How does a small helical protein hold on to a surface made mostly of loop? The site considered here, on an E3 ubiquitin-protein ligase from Heteroconchia, set a tyrosine ring and two prolines among threonines, aspartates and a lysine. A binder had to cover the nonpolar patches without stranding the polar groups beside them.

The target sequence was: MVEPVICNPKKLKCGHIFCGECIDQSLRFKQWCPACGLVCGKITGDQPPGKMTVKQTQGFCTGYERDAKISITYEIFEGRQSECHPCPGKLYKGIMKTAYLPDNEQGRNICRMLRVAFERKLVFTIGSYRTTGQEGLITWNAIYHKTDNRPYTKFGYPDPTYLDSVTDELKRKGITLDDINPSDKLEGIITSD

The starting design, a 63-residue minibinder, was: QSPEEYDEMLPLMVRLYIAGLAPNGAAYLNEALKVLERLRRAGMDEKTYKAWKKMIEEALARQ

Predicted structure:
């Protein structure tokens, strides 16, 4: 019994290797690894239109006292649900949320990956719609953010596990260091339509 | 970011907060290490344990 020869092998982000023709065909149906299910292509979500603003701000995140602080403000405009949402045509109210990262190498890279996530409409989603309401509920889409600027709080710092944890969450959304350029300007405003 | 996860961490967070305010932060940081060991025995994963331990030990070194 001879082992099969893998022609034009392709290695996915998860590390699994497949025949290039076979994996290309498989990925046309689902953009995930057939062996382990890890997302291995670009996915997009159903996040409504909005704006993401990144600024370096005064102070620091508790536990990162030698780093400056990155503030990320998300604004999701109010509107009507589209065909990709639970209740097309129904209203949802807008939201505004601010989150914080330490301005060190890891924090800057996470911020750039969050920008990719925002562009791919993966940061927010519209949750279950109640039939008695006229508005959908905009919620985080399984990417945990530190939104409390007060020290020693539930949704704030210190948390020495957070930067690694959110990196893993982004990887589950198909976003890694391979999707960013560390030389890209950090501060700025982007919109998502 | 489960409420249950934060509730289990509250005894640790309280001691760390007080350590930053108290004239003798080392005593509170040592109590925080004791709380952390209890959390480890109660099932805290090793990566999380090591991250918190390193943070507390660095704070002790600054005392």
């Amino acid at each position: 019994m001879v082992e099969p020869v893998i022609c034009n092998p392709k290695k996915l982000k998860c590390g699994h290797i497949f025949c290039g023709e076979c994996i290309d065909q498989s990925l046309r149906f689902k953009q995930w690894c057939p062996a382990c299910g890890l997302v291995c292509g670009k996915i997009t979500g159903d996040q409504p239109p909005g704006k993401m603003t990144v600024k370096q701000t005064q102070g620091f995140c508790t536990g990162y006292e030698r780093d400056a602080k990155i503030s990320i403000t998300y604004e999701i405009f109010e509107g009507r649900q589209s065909e990709c949402h639970p209740c097309p045509g129904k209203l949802y109210k807008g939201i505004m949320k601010t989150a914080y990262l330490p301005d060190n190498e890891q924090g800057r890279n996470i911020c750039r990956m969050l920008r990719v996530a925002f562009e791919r409409k993966l940061v927010f989603t519209i949750g279950s719609y109640r039939t008695t309401g006229q508005e959908g509920l905009i919620t985080w889409n399984a990417i945990y953010h530190k939104t409390d600027n007060r020290p020693y709080t539930k949704f704030g710092y210190p948390d020495p596990t957070y930067l690694d944890s959110v990196t893993d969450e982004l990887k589950r959304k198909g976003i890694t260091l391979d999707d960013i350029n560390p030389s890209d300007k950090l501060e700025g405003i982007i919109t998502s339509d | 970011q489960s409420p249950e996860e934060y509730d289990e961490m509250l005894p640790l967070m309280v001691r760390l907060y007080i350590a930053g305010l108290a004239p003798n932060g080392a005593a509170y940081l040592n109590e925080a290490l004791k709380v952390l060991e209890r959390l480890r025995r109660a099932g805290m994963d090793e990566k999380t344990y090591k991250a918190w331990k390193k943070m507390i030990e660095e704070a002790l070194a600054r005392q």

All structures were models, and whether a change raised or lowered binding was computed, never checked by experiment.

At the outset, the binder's first helix laid Met13, Leu16 and Tyr17 against target Tyr152, with Met13 also reaching Pro158. From the third helix, Ala51, Trp52 and Met55 covered the target's Pro158 to Pro160 stretch, and Thr48 met target Thr161.

The first step, Val14Leu, gave a predicted loss. Binder Val14, in the first helix, had no lasting contact with the target, and the leucine variant could not be placed reliably, so the contacts offered no explanation.

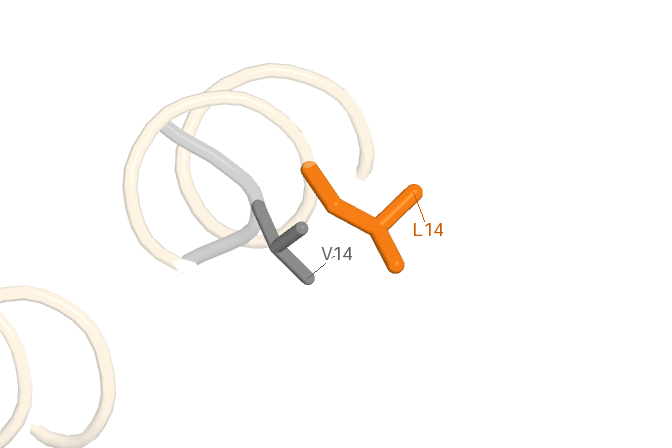
Val14Leu, with the old side chain gray and the new one orange; target residues, blue in these close-ups, are too distant to appear here. Each close-up shows one of several predicted models, with close polar atoms joined by dashes; the text goes by what most predictions agree on, which may be fewer bonds.

Lys34Arg brought a large predicted loss. This second-helix position made no regular contact with the target, and the substitution kept its charge, leaving the cause unclear.

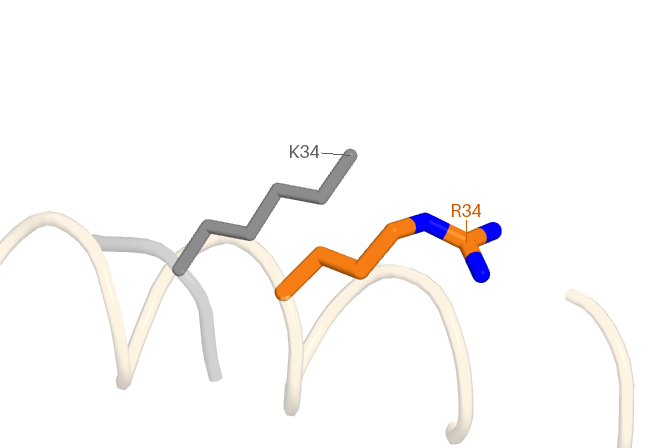
Lys34Arg, with no target residue near enough to draw.

With Met13Glu, the predicted loss was again large. The methionine had lain against target Tyr152 and Pro158, and no dependable arrangement emerged without it. A carboxylate was probably a poor partner for those rings.

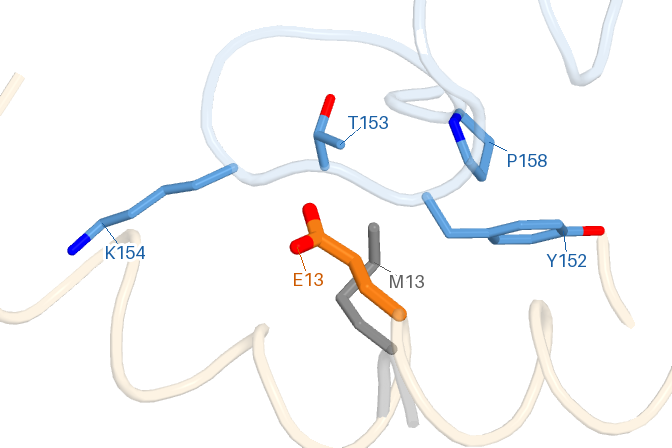
Met13Glu beside target Tyr152, Thr153, Lys154 and Pro158.

Ala51Arg also produced a large predicted loss. The binder's small methyl group had rested on target Pro160, where a long, charged side chain may not have fitted, though the variant's placement was too uncertain to tell.

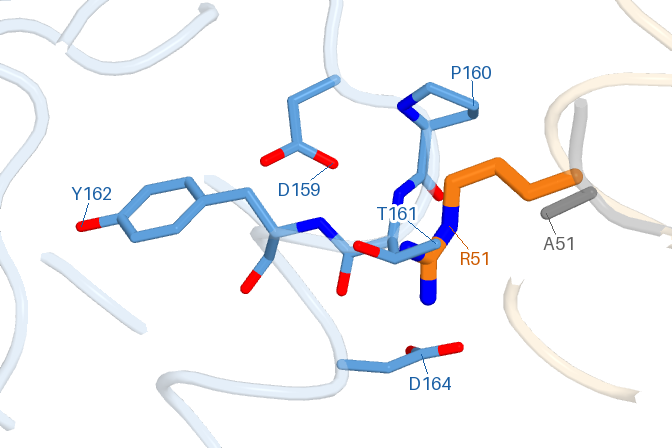
Ala51Arg laid onto the earlier pose, near target Asp159, Pro160, Thr161 and Asp164.

Met13Phe led to a large predicted loss as well, with no trustworthy model of the complex. Since both a charged and an aromatic replacement had fared badly, methionine's flexible, nonpolar shape seemed to suit the space by Tyr152 and Pro158 in this pose.

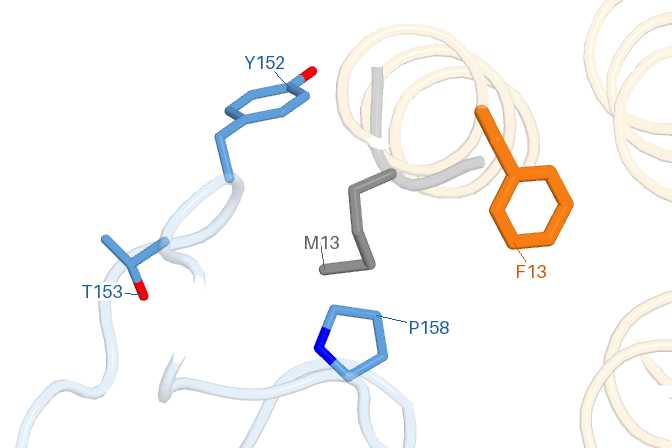
Met13Phe beside target Tyr152, Thr153 and Pro158.

The next step combined Val14Leu, Ile18Gly, Glu31Gln and Thr48Asn, for a predicted gain. The binder shifted on the target. Leu14 now lay against target Tyr152 and Thr153, and Asn48 kept the contact with Thr161 while adding a hydrogen bond, as an amide readily can. Gly18 only grazed Tyr152, and Gln31 stayed out of the interface. Binder Met13 and Leu16 lost their contacts, but Leu21 reached Tyr152 and Asp7 formed a salt bridge with target Lys154.

No single substitution could take the credit, although Val14Leu, unfavorable alone, evidently depended on its company. All four were carried forward in the new running best.

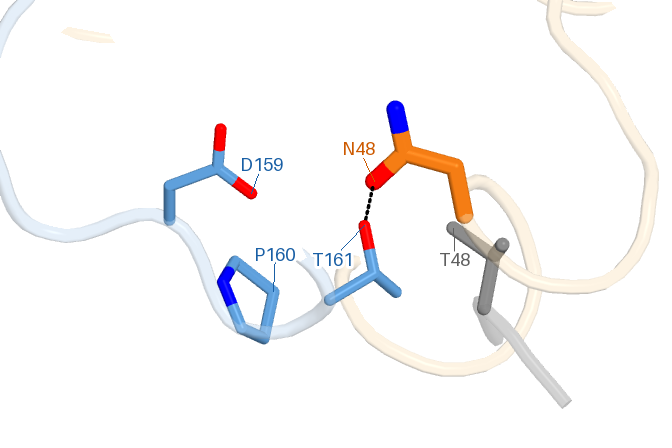
Thr48Asn near target Asp159, Pro160 and Thr161.

Making Asp7Glu, Tyr17Leu, Leu21Met and Ala51Tyr together caused a large predicted loss. The original residues had engaged target Lys154, Tyr152 and Pro160, so much of the interface changed at once. The resulting model was unreliable, and the blame could not be divided.

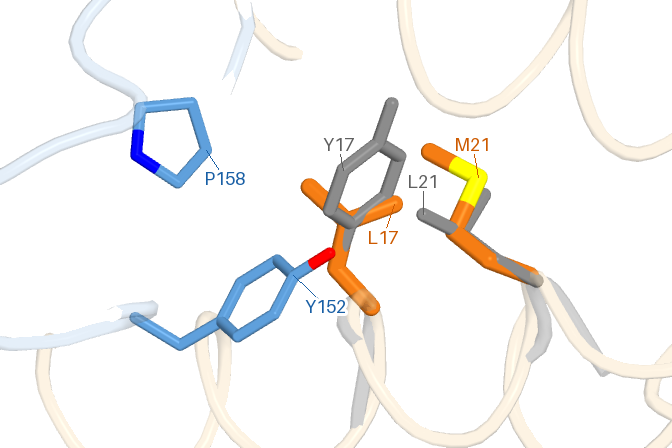
Leu21Met and Tyr17Leu laid onto the earlier pose, by target Tyr152 and Pro158.

For Leu14Asn, the result was a large predicted loss, with no well-defined complex. Asparagine is close to leucine in size but polar, which suggested that the contact with Tyr152 and Thr153 relied on a hydrocarbon surface.

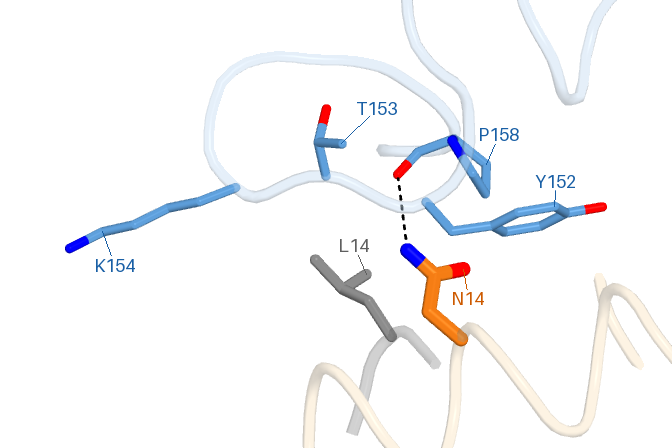
Leu14Asn among target Tyr152, Thr153, Lys154 and Pro158.

Leu14Tyr likewise gave a large predicted loss and an uncertain placement. Tyrosine offered ample nonpolar surface, but its long, rigid ring perhaps could not settle where leucine had. Shape appeared to matter alongside polarity.

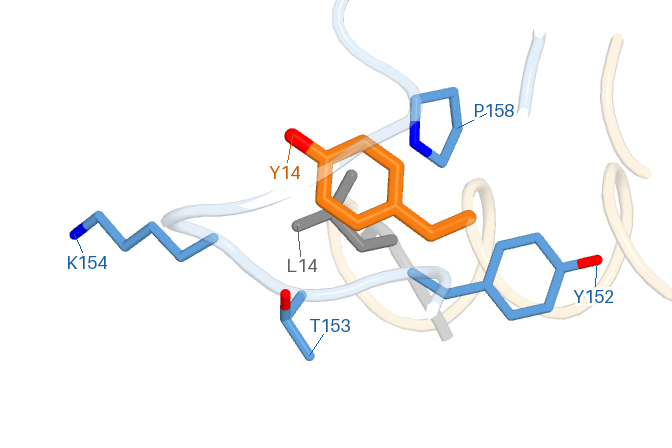
Leu14Tyr among target Tyr152, Thr153, Lys154 and Pro158.

A step joining Leu10Glu, Lys47Arg, Asn48Ser and Trp52Leu ended in a large predicted loss. Binder Leu10 had brushed target Lys154, Lys47 had paired with Asp164, Asn48 had hydrogen-bonded to Thr161, and Trp52 had covered both prolines. Losing the broad indole or the amide's reach could have hurt, but neither was tested alone, and no credible pose remained to inspect.

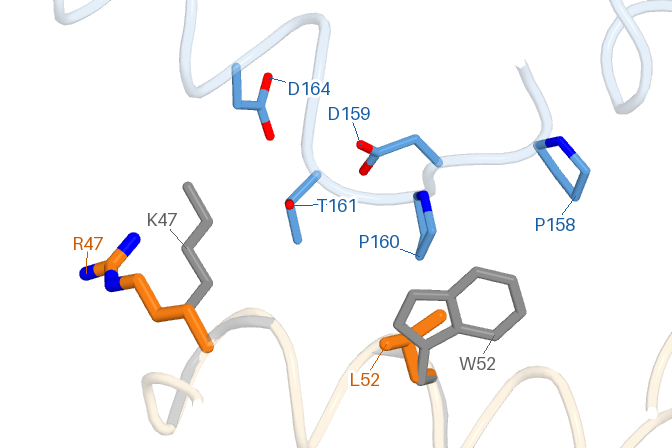
Lys47Arg and Trp52Leu laid onto the earlier pose, by target Pro158, Pro160, Thr161 and Asp164.

Asp7Glu, Leu14Trp, Leu21Ala and Met55Trp together gave another large predicted loss. Bulky indoles replaced binder side chains that had met Tyr152, Thr153 and Pro160, while another Tyr152 contact was trimmed and the partner of Lys154 lengthened. Crowding was plausible, but the variant could not be positioned with any certainty.

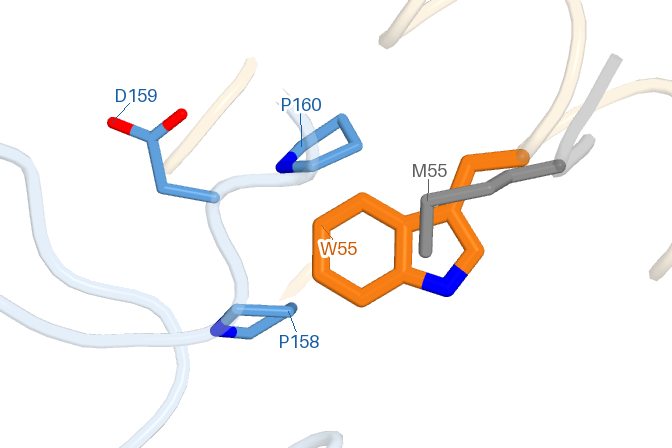
Met55Trp laid onto the earlier pose, by target Pro158, Asp159 and Pro160.

Tyr17Phe resulted in a large predicted loss. The binder's tyrosine had leaned on target Tyr152, and removing just its hydroxyl left the complex poorly defined. That group seemed important, yet no hydrogen bond to the target had been seen that would explain why.

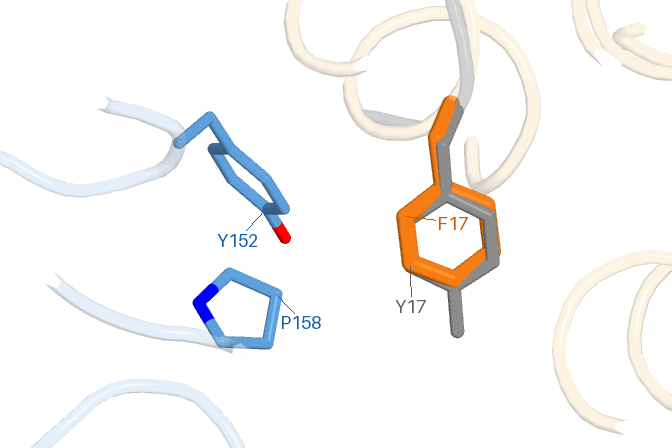
Tyr17Phe beside target Tyr152 and Pro158.

Leu10Tyr yielded a predicted gain. Where the first-helix leucine had only skimmed target Lys154, the tyrosine lay properly against it. A lysine has a hydrocarbon stem beneath its charged tip, and an aromatic face can suit both, which may account for the improvement. Tyr10 joined the running best.

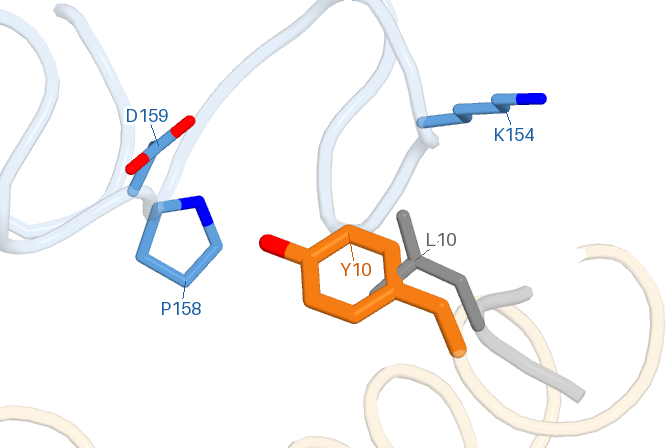
Leu10Tyr near target Lys154, Pro158 and Asp159.

From the combination of Tyr10Ile, Leu14Tyr, Lys47Gln and Met55Lys came a large predicted loss, again without a reliable pose. It removed the ring from Lys154, repeated an unfavorable substitution at position 14 and put a charge where methionine had met Pro160. Binder Lys47 had only been grazing Thr161 at this stage. The separate effects could not be resolved.

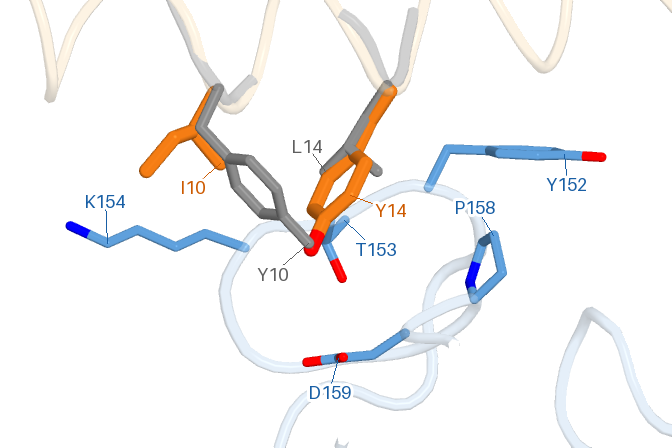
Leu14Tyr and Tyr10Ile laid onto the earlier pose, by target Tyr152, Thr153, Lys154 and Pro158.

Pro11Ser produced a predicted gain. Neither residue kept contact with the target, but binder Asp7 now nestled against Lys154 in addition to its salt bridge, and Met55 reached Pro158. Proline lacks the backbone NH that a helix uses for hydrogen bonding, so serine may have let the first helix sit better. It was kept in the running best.

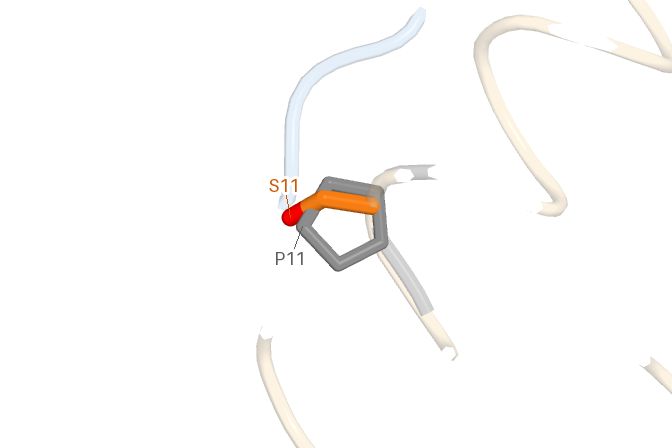
Pro11Ser, with no target residue near enough to draw.

Leu14Asn, tried on this updated design, once more gave a large predicted loss and no dependable model. The changes nearby had apparently not relaxed the need for a nonpolar side chain against Tyr152 and Thr153.

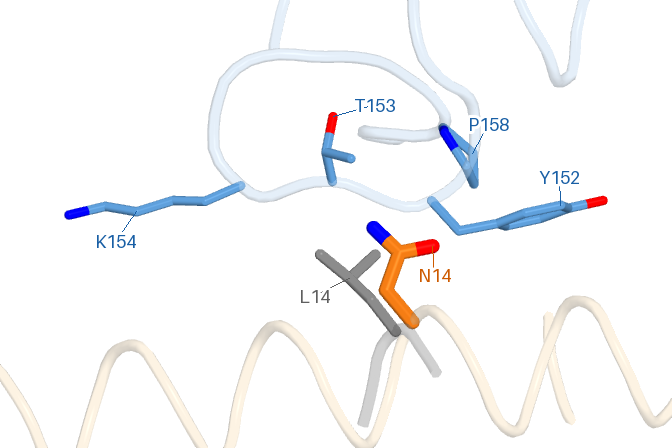
Leu14Asn in the updated design, among target Tyr152, Thr153, Lys154 and Pro158.

Asp7Glu on its own gave a predicted loss. The glutamate preserved the salt bridge with target Lys154 but lost the snug side-chain contact that aspartate had made. With the charge unchanged, the extra methylene probably spoiled the fit.

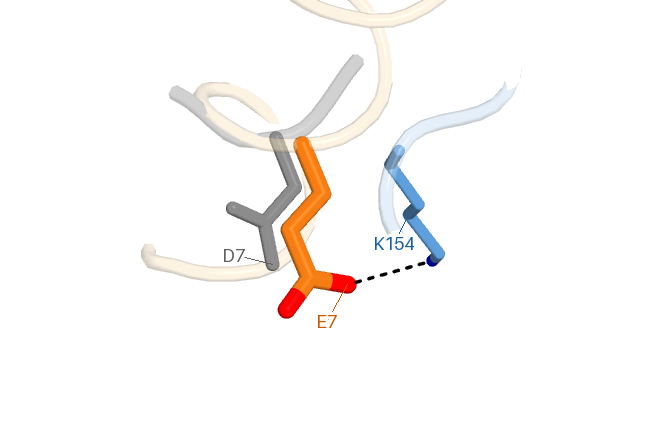
Asp7Glu beside target Lys154.

The best design overall was therefore the one reached with Pro11Ser, which also carried Leu10Tyr, Val14Leu, Ile18Gly, Glu31Gln and Thr48Asn. It showed a large predicted gain over the start, and its interface was modelled with confidence.

Its sequence was: QSPEEYDEMYSLMLRLYGAGLAPNGAAYLNQALKVLERLRRAGMDEKNYKAWKKMIEEALARQ

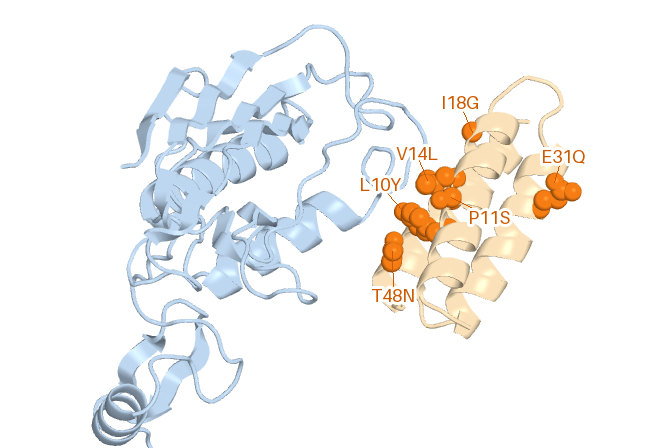
The final complex, with the target pale blue, the binder pale orange and side chains that differ from the start as orange spheres.

What, then, did this target want? Around its Tyr152, the predictions favored leucine at binder position 14 and tyrosine at 17, with Leu21 completing the contact. At target Lys154, they favored a short acid at 7 and an aromatic ring at 10, with serine preferred to proline at neighboring 11. On the third helix, Ala51, Trp52 and Met55 supplied a nonpolar cover for the target's prolines, while Asn48 hydrogen-bonded to Thr161 and Lys47 paired with Asp164. Of those five positions, only 51 was varied alone, so the preferences at the others were less certain.

The predictions argued against a polar or bulky aromatic residue at 14, a long charged one at 51, removing the hydroxyl at 17 and lengthening the acid at 7. They favored closely fitted nonpolar side chains over the target's rings, with matched polar partners at either edge.